# Changing a helical minibinder against PilZ

The target is the pilus assembly protein PilZ from Gammaproteobacteria, possibly a single domain of it.

Target sequence: MSELRKSQRTMLKCRMRVTHTEIGQIEVKSRDISDGGIFLMTDEFELPPIGSILEGQVQGMMDDAPIIKMEIVRVEADGVGLRFILDDKDSD

Starting binder: SLEEIEEILNEAIKEAKYLYKDKGRSSDTAIFYINVVASALYEAYEDSEEAQEFIEESFEKFLEYLKELEKQQ

The two are predicted to dock like this:
Amino acid sequence: MSELRKSQRTMLKCRMRVTHTEIGQIEVKSRDISDGGIFLMTDEFELPPIGSILEGQVQGMMDDAPIIKMEIVRVEADGVGLRFILDDKDSD
Amino acid sequence: SLEEIEEILNEAIKEAKYLYKDKGRSSDTAIFYINVVASALYEAYEDSEEAQEFIEESFEKFLEYLKELEKQQ
């Protein structure tokens, strides 16, 4: 595993709108992304506990960007790791 | 530089294709993935119209690619 791939993902500070009934709507930035999840920098916000489902939407380039449901699976000092909720092609 | 942007985008596009074609994720998930990368690059290169045009074109080509794959399914 090369550090170049980790470094490239660290450069992925993307604006993300996150919505949840307990927190309302906030804007945070991503830190990195993988094939199964995303890490969001949320150190200024109080988030619901591990297991909670959030909706995320990329802001910027695409007006009607998809909204993706994600589950909080990890909490760190400055953010949370989320896994994407499975949405296989057959469930369209 | 454009070379660095191209490298990052090509890797991201390859991963998004993997998510869609091999992992069976929805087109929405694949679009989400590449949109994170493209939007981050777009903002990072706000002072270069050439870079921003390249990023937009690459993103649009990927969206078209996914539309074609969906028609084949």

Every structure and outcome here is computed, and nothing has been measured.

The binder has 73 residues and three helices. Helix 2 lies across the target's strands, with binder Phe32 against target Met16, Ile38, Val58, Ile68 and Phe84. Helices 2 and 3 surround target Met61, while binder Glu43 forms a salt bridge with target Arg15. Helix 1 passes target Asp35, and the loop after it meets the target's C-terminal tail.

Each mutant is made from the running best, initially the starting design, and compared with it.

## Mutant 1: L19M

Binder Leu19, in helix 1, rests against target Asp35. Replacing it with methionine is predicted to leave the stability of the complex about the same. Met19 makes the same contact, so the two similarly sized nonpolar side chains seem interchangeable here. The starting design stays.

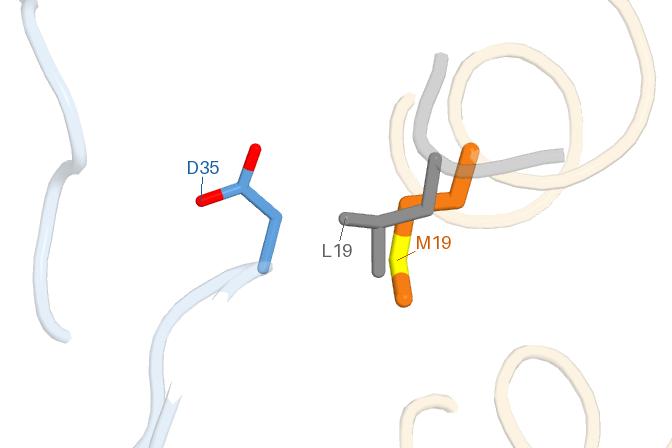
L19M beside target Asp35, with the old side chain in gray, the new one in orange and the target in blue. Throughout, dashed lines are the polar contacts of just the one model drawn; the discussion ignores those that don't recur across predictions.

## Mutant 2: Y18D

Neighboring binder Tyr18 only grazes target Asp35. With aspartate in its place, predicted stability hardly moves, and the change is dropped. Asp18 has no lasting target contact, and binder Ser26 loses its backbone hydrogen bond to target Asp87. Apparently neither the ring nor that bond contributes much.

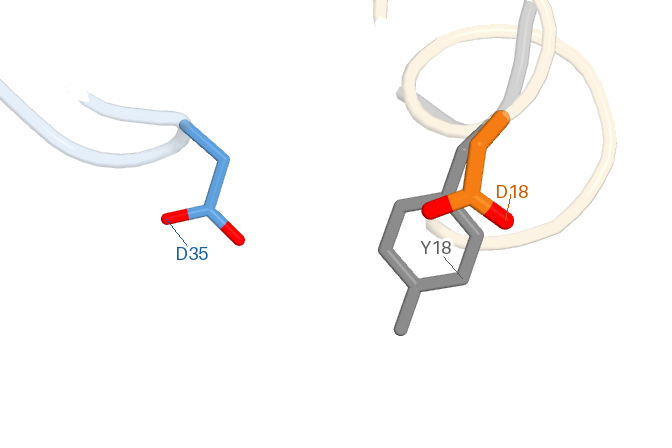
Y18D near target Asp35.

## Mutant 3: R25Y

Binder Arg25, in the loop between helices 1 and 2, leans on target Leu86. Tyrosine here is predicted to stabilize the complex, and R25Y becomes the running best.

Tyr25 spreads across target Phe84, Ile85 and Leu86, and binder Thr29 and Tyr33 now reach Phe84 too. Binder Ser39 gains a hydrogen bond to the backbone of target Met61, while binder Tyr20 and Gly24 let go of target Lys89. An aromatic ring probably covers this hydrophobic stretch better than a flexible, charged arginine, enough to outweigh the lost contacts.

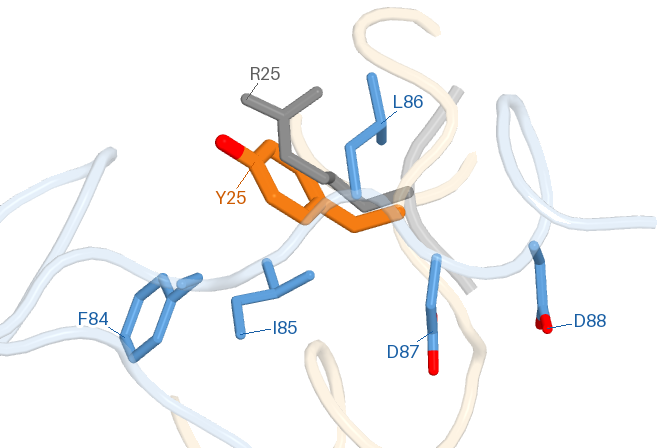
R25Y beside the target segment from Phe84 to Asp88.

## Mutant 4: Y42E/Y45E

In helix 2, binder Tyr42 lies against target Met61 and binder Tyr45 against target Leu4. Turning both into glutamate is predicted to destabilize the complex, so both tyrosines stay.

Glu42 still meets Met61, but Glu45 has no stable contact, and the hydrogen bond from binder Ser39 disappears. Carboxylates are likely poor substitutes for rings beside nonpolar residues, although the cost cannot be assigned to either change alone.

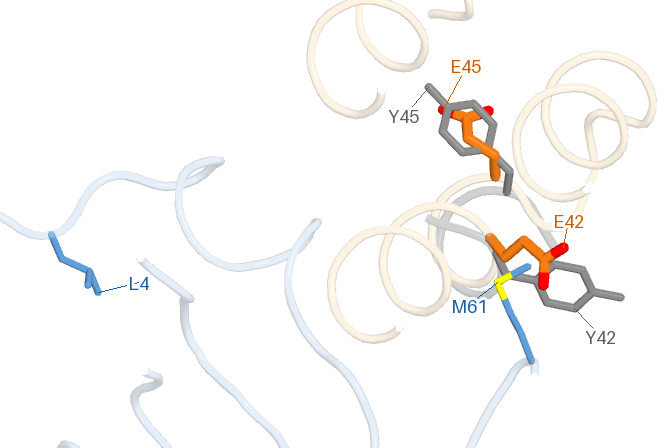
Y42E/Y45E with target Met61 and Leu4.

## Mutant 5: V36T

Binder Val36, midway along helix 2, contacts target Cys14, Ile33 and Ile38. Threonine makes no clear difference to predicted stability and is not kept. Thr36 holds on to Cys14 and Ile33 but loses Ile38. Its branched shape resembles valine's, which may be why the hydroxyl is tolerated.

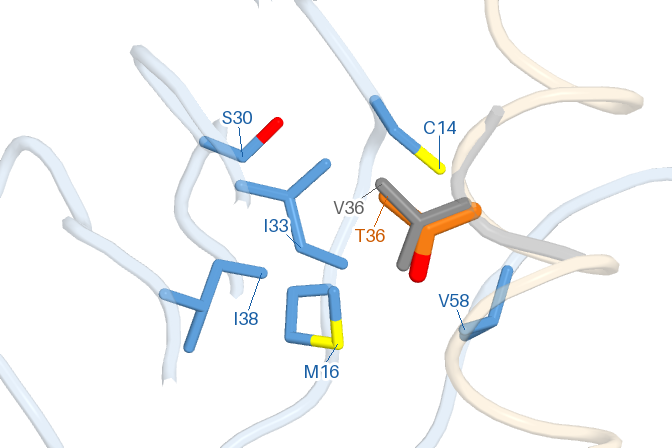
V36T among target residues including Cys14, Ile33 and Ile38.

## Mutant 6: E3Q/I8K

Binder Glu3 and Ile8, early in helix 1, have no consistent contact with the target. The mutant with glutamine and lysine is predicted to be about as stable a complex as the running best, which stands. Neither new residue engages the target, which probably explains the indifference, though binder Val37 picks up target Leu12.

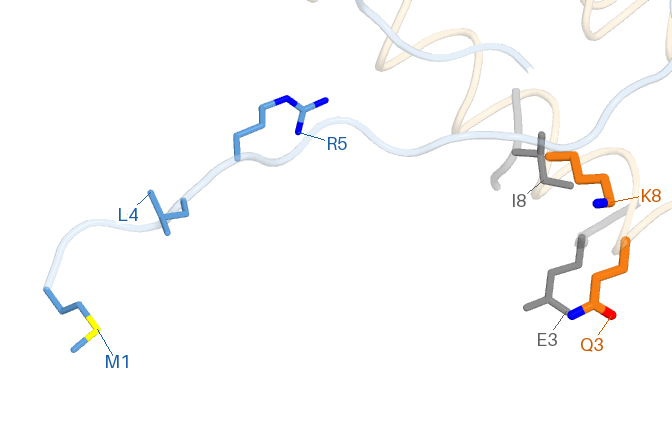
E3Q/I8K with target Met1, Leu4 and Arg5.

## Mutant 7: S1F

The binder's first residue, Ser1, just brushes target Met1. Phenylalanine is predicted to destabilize the complex and is discarded. Phe1 finds no steady partner, and binder Val37 again gains target Leu12. These contacts do not explain the result.

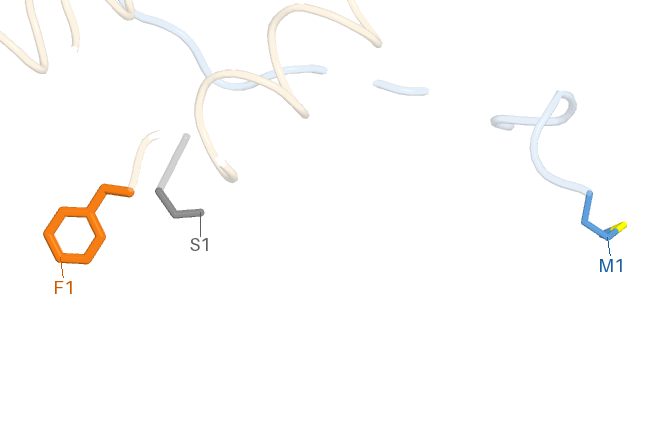
S1F near target Met1.

## Mutant 8: S39A/E56I

Binder Ser39 hydrogen bonds to the backbone of target Met61, and binder Glu56, in helix 3, lies against the same residue. Changing them to alanine and isoleucine leaves predicted stability essentially unaltered, and the pair is set aside.

Ala39 trades the hydrogen bond for nonpolar contact with Met61, which Ile56 scarcely reaches. The bond looks dispensable, though the two changes could offset each other.

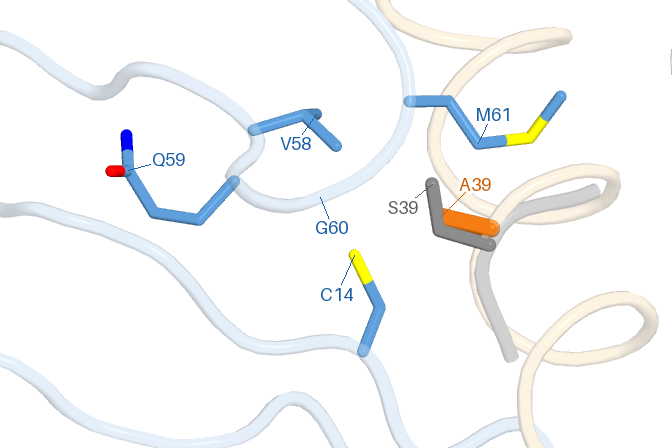
S39A beside target Cys14 and the stretch from Val58 to Met61.

## Mutant 9: N35L

Binder Asn35, in helix 2, sits on target Val58. Leucine is predicted neither to stabilize nor to destabilize the complex appreciably, so asparagine remains.

Leu35 keeps Val58 and adds target Met62 and Ala65. However, target Met61 loses its hydrogen bond from binder Ser39 and its contact with binder Glu56. The gains and losses may cancel, a reminder that a side chain touching more of the target need not improve a design.

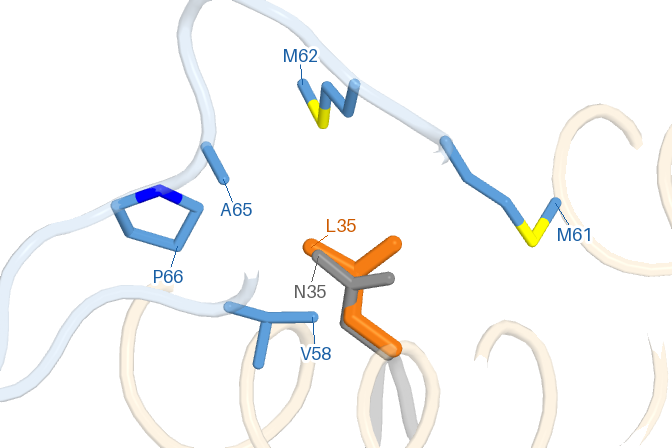
N35L with target Val58, Met61, Met62, Ala65 and Pro66.

## Mutant 10: S26N

In the running best, binder loop residue Ser26 makes only glancing contact with target Asp87. Asparagine brings no real shift in predicted stability and is not adopted. Asn26 touches target Asp88 just as lightly, suggesting that neither polar side chain has much hold on the acidic tail.

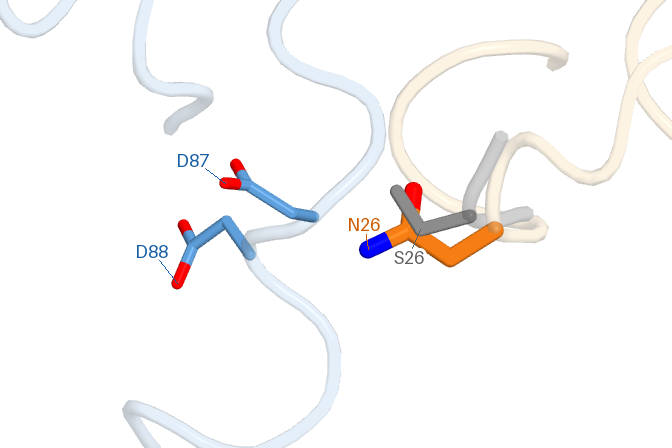
S26N near target Asp87 and Asp88.

## Mutant 11: K23L

Binder Lys23, at the end of helix 1, is barely in contact with target Leu86. With leucine, the complex is predicted to be about as stable as before, and the running best is unchanged. Leu23 likewise only skims Leu86, while binder Val37 gains target Leu12. The position is probably too distant for useful hydrophobic packing.

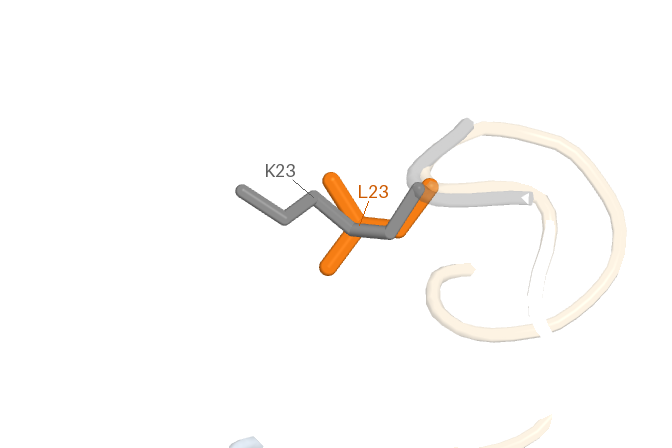
K23L, with no target residue close enough to be drawn.

## Mutant 12: L19M/Y25F

Binder Leu19 rests on target Asp35, and binder Tyr25 covers target Phe84, Ile85 and Leu86. Methionine and phenylalanine together have little predicted effect on stability, so neither is carried forward.

Phe25 preserves the tyrosine's contacts, Met19 adds target Phe84, and binder Lys23 forms a salt bridge with target Asp35. Meanwhile, binder Glu15, Tyr33 and Val36 lose their contacts with target Asp35, Phe84 and Ile38, respectively. The result suggests that the ring at position 25 matters more than its hydroxyl.

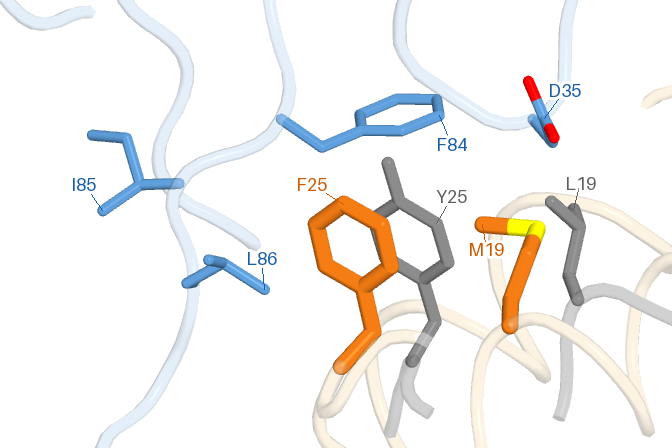
L19M/Y25F with target Asp35, Phe84, Ile85 and Leu86.

## Mutant 13: F59E

Binder Phe59, in helix 3, presses against target Met61 and Met62. Glutamate is predicted to destabilize the complex, and phenylalanine is retained.

Glu59 hardly reaches either methionine, and Met61 also loses the hydrogen bond from binder Ser39 and the contact with binder Glu56. Methionines pack well against aromatic rings, so a smaller, charged side chain probably leaves this target loop poorly supported.

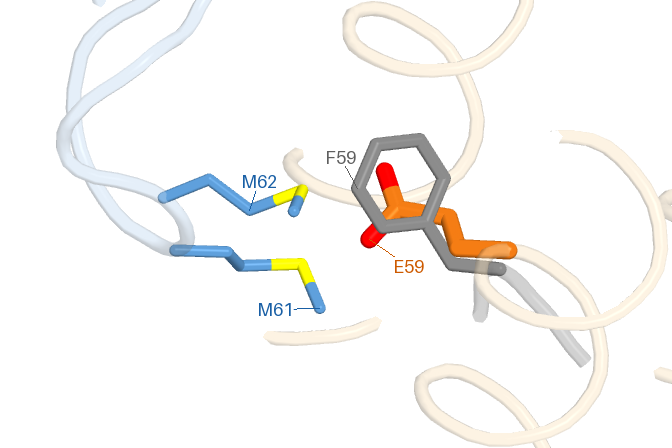
F59E beside target Met61 and Met62.

## Mutant 14: E15T

Binder Glu15, in helix 1, touches target Asp35, placing negative charges close together. The change to threonine is predicted to stabilize the complex, making R25Y/E15T the running best.

Thr15 still contacts Asp35, and no new contacts appear. The likely benefit is relief of charge repulsion by a shorter, neutral side chain.

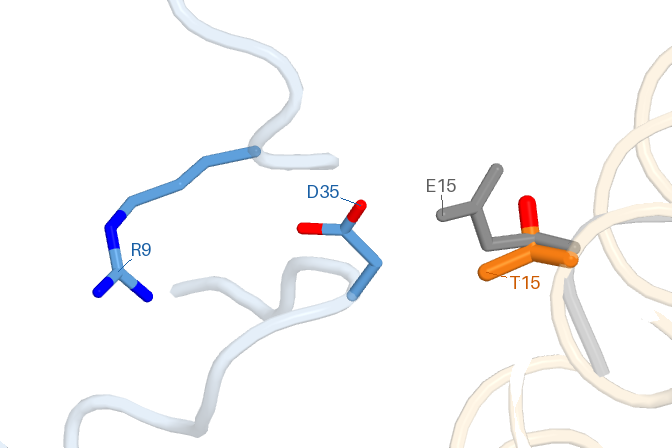
E15T with target Arg9 and Asp35.

## Mutant 15: K23L

This change is now tested alongside Thr15, with binder Lys23 still at the fringe of target Leu86. Predicted stability again stays level, and lysine remains. Leu23 makes the same faint contact, consistent with a peripheral position in both backgrounds.

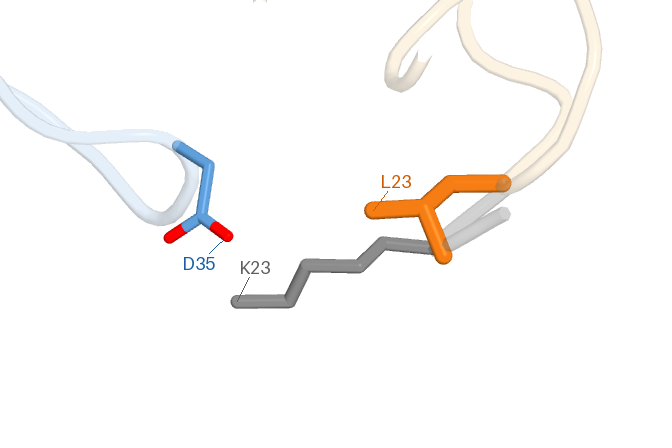
K23L with target Asp35.

## Mutant 16: A40G/E70V

Binder Ala40, in helix 2, sits against target Leu12, whereas binder Glu70, late in helix 3, has no regular target contact. Glycine and valine together are predicted to stabilize the complex, and both join the running best.

Gly40 lightly touches target Leu12, Lys13 and Cys14, and Val70 stays off the interface. Binder Leu41 now packs against target Leu12, and binder Ser39 exchanges its hydrogen bond for packing on target Met61. Removing a methyl group may let helix 2 settle differently, but neither change was tested alone, so the credit belongs to the pair.

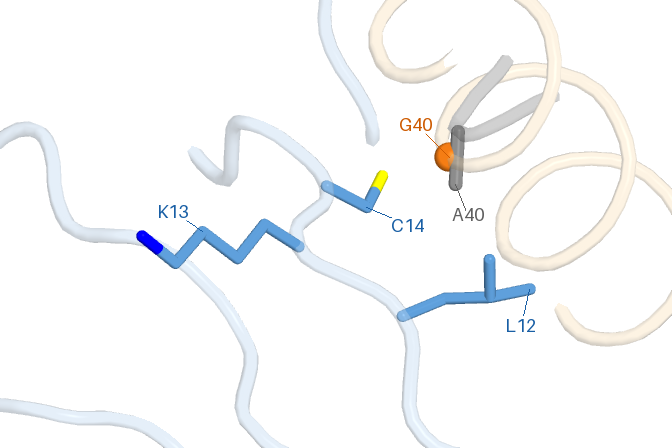
A40G beside target Leu12, Lys13 and Cys14.

## The final design

The best design overall carries E15T/R25Y/A40G/E70V. Its interface is modelled with confidence, and its complex is predicted to be far more stable than the starting one.

Final binder: SLEEIEEILNEAIKTAKYLYKDKGYSSDTAIFYINVVASGLYEAYEDSEEAQEFIEESFEKFLEYLKELVKQQ

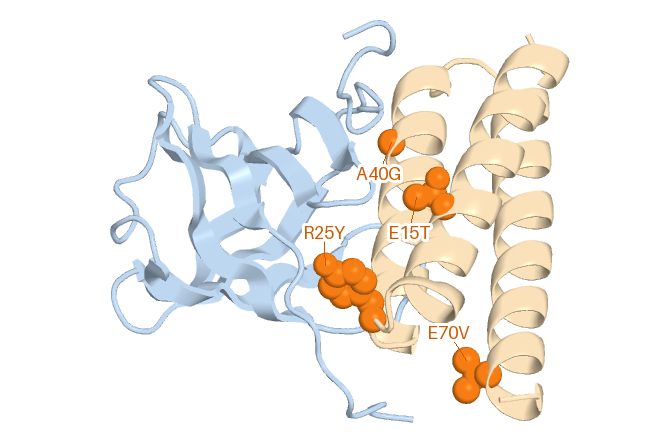
The whole final complex, with the target in pale blue, the binder in pale orange and the side chains that differ from the start as orange spheres.

## What PilZ wants from a binder

The predictions favor broad nonpolar coverage. Binder Phe32 occupies the center, among target Met16, Ile38, Val58, Ile68, Met70 and Phe84, with binder Tyr33 alongside. Neither was varied, so their importance is inferred from contacts, as is that of the salt bridge between binder Glu43 and target Arg15.

Around that center, the predictions favor an aromatic ring at binder position 25, over target Phe84 to Leu86, and phenylalanine at binder position 59, against target Met61 and Met62. They also favor keeping binder Tyr42 and Tyr45, judged as a pair. Binder position 15 does better with neutral threonine facing target Asp35, position 36 accepts valine or threonine, and glycine at 40 is favored together with valine at 70.

The changes to avoid are glutamate at binder positions 15 and 59 or at 42 and 45 together, and, for unclear reasons, phenylalanine at position 1. Those tried at binder positions 18, 19, 23, 26 and 35 offer no predicted gain.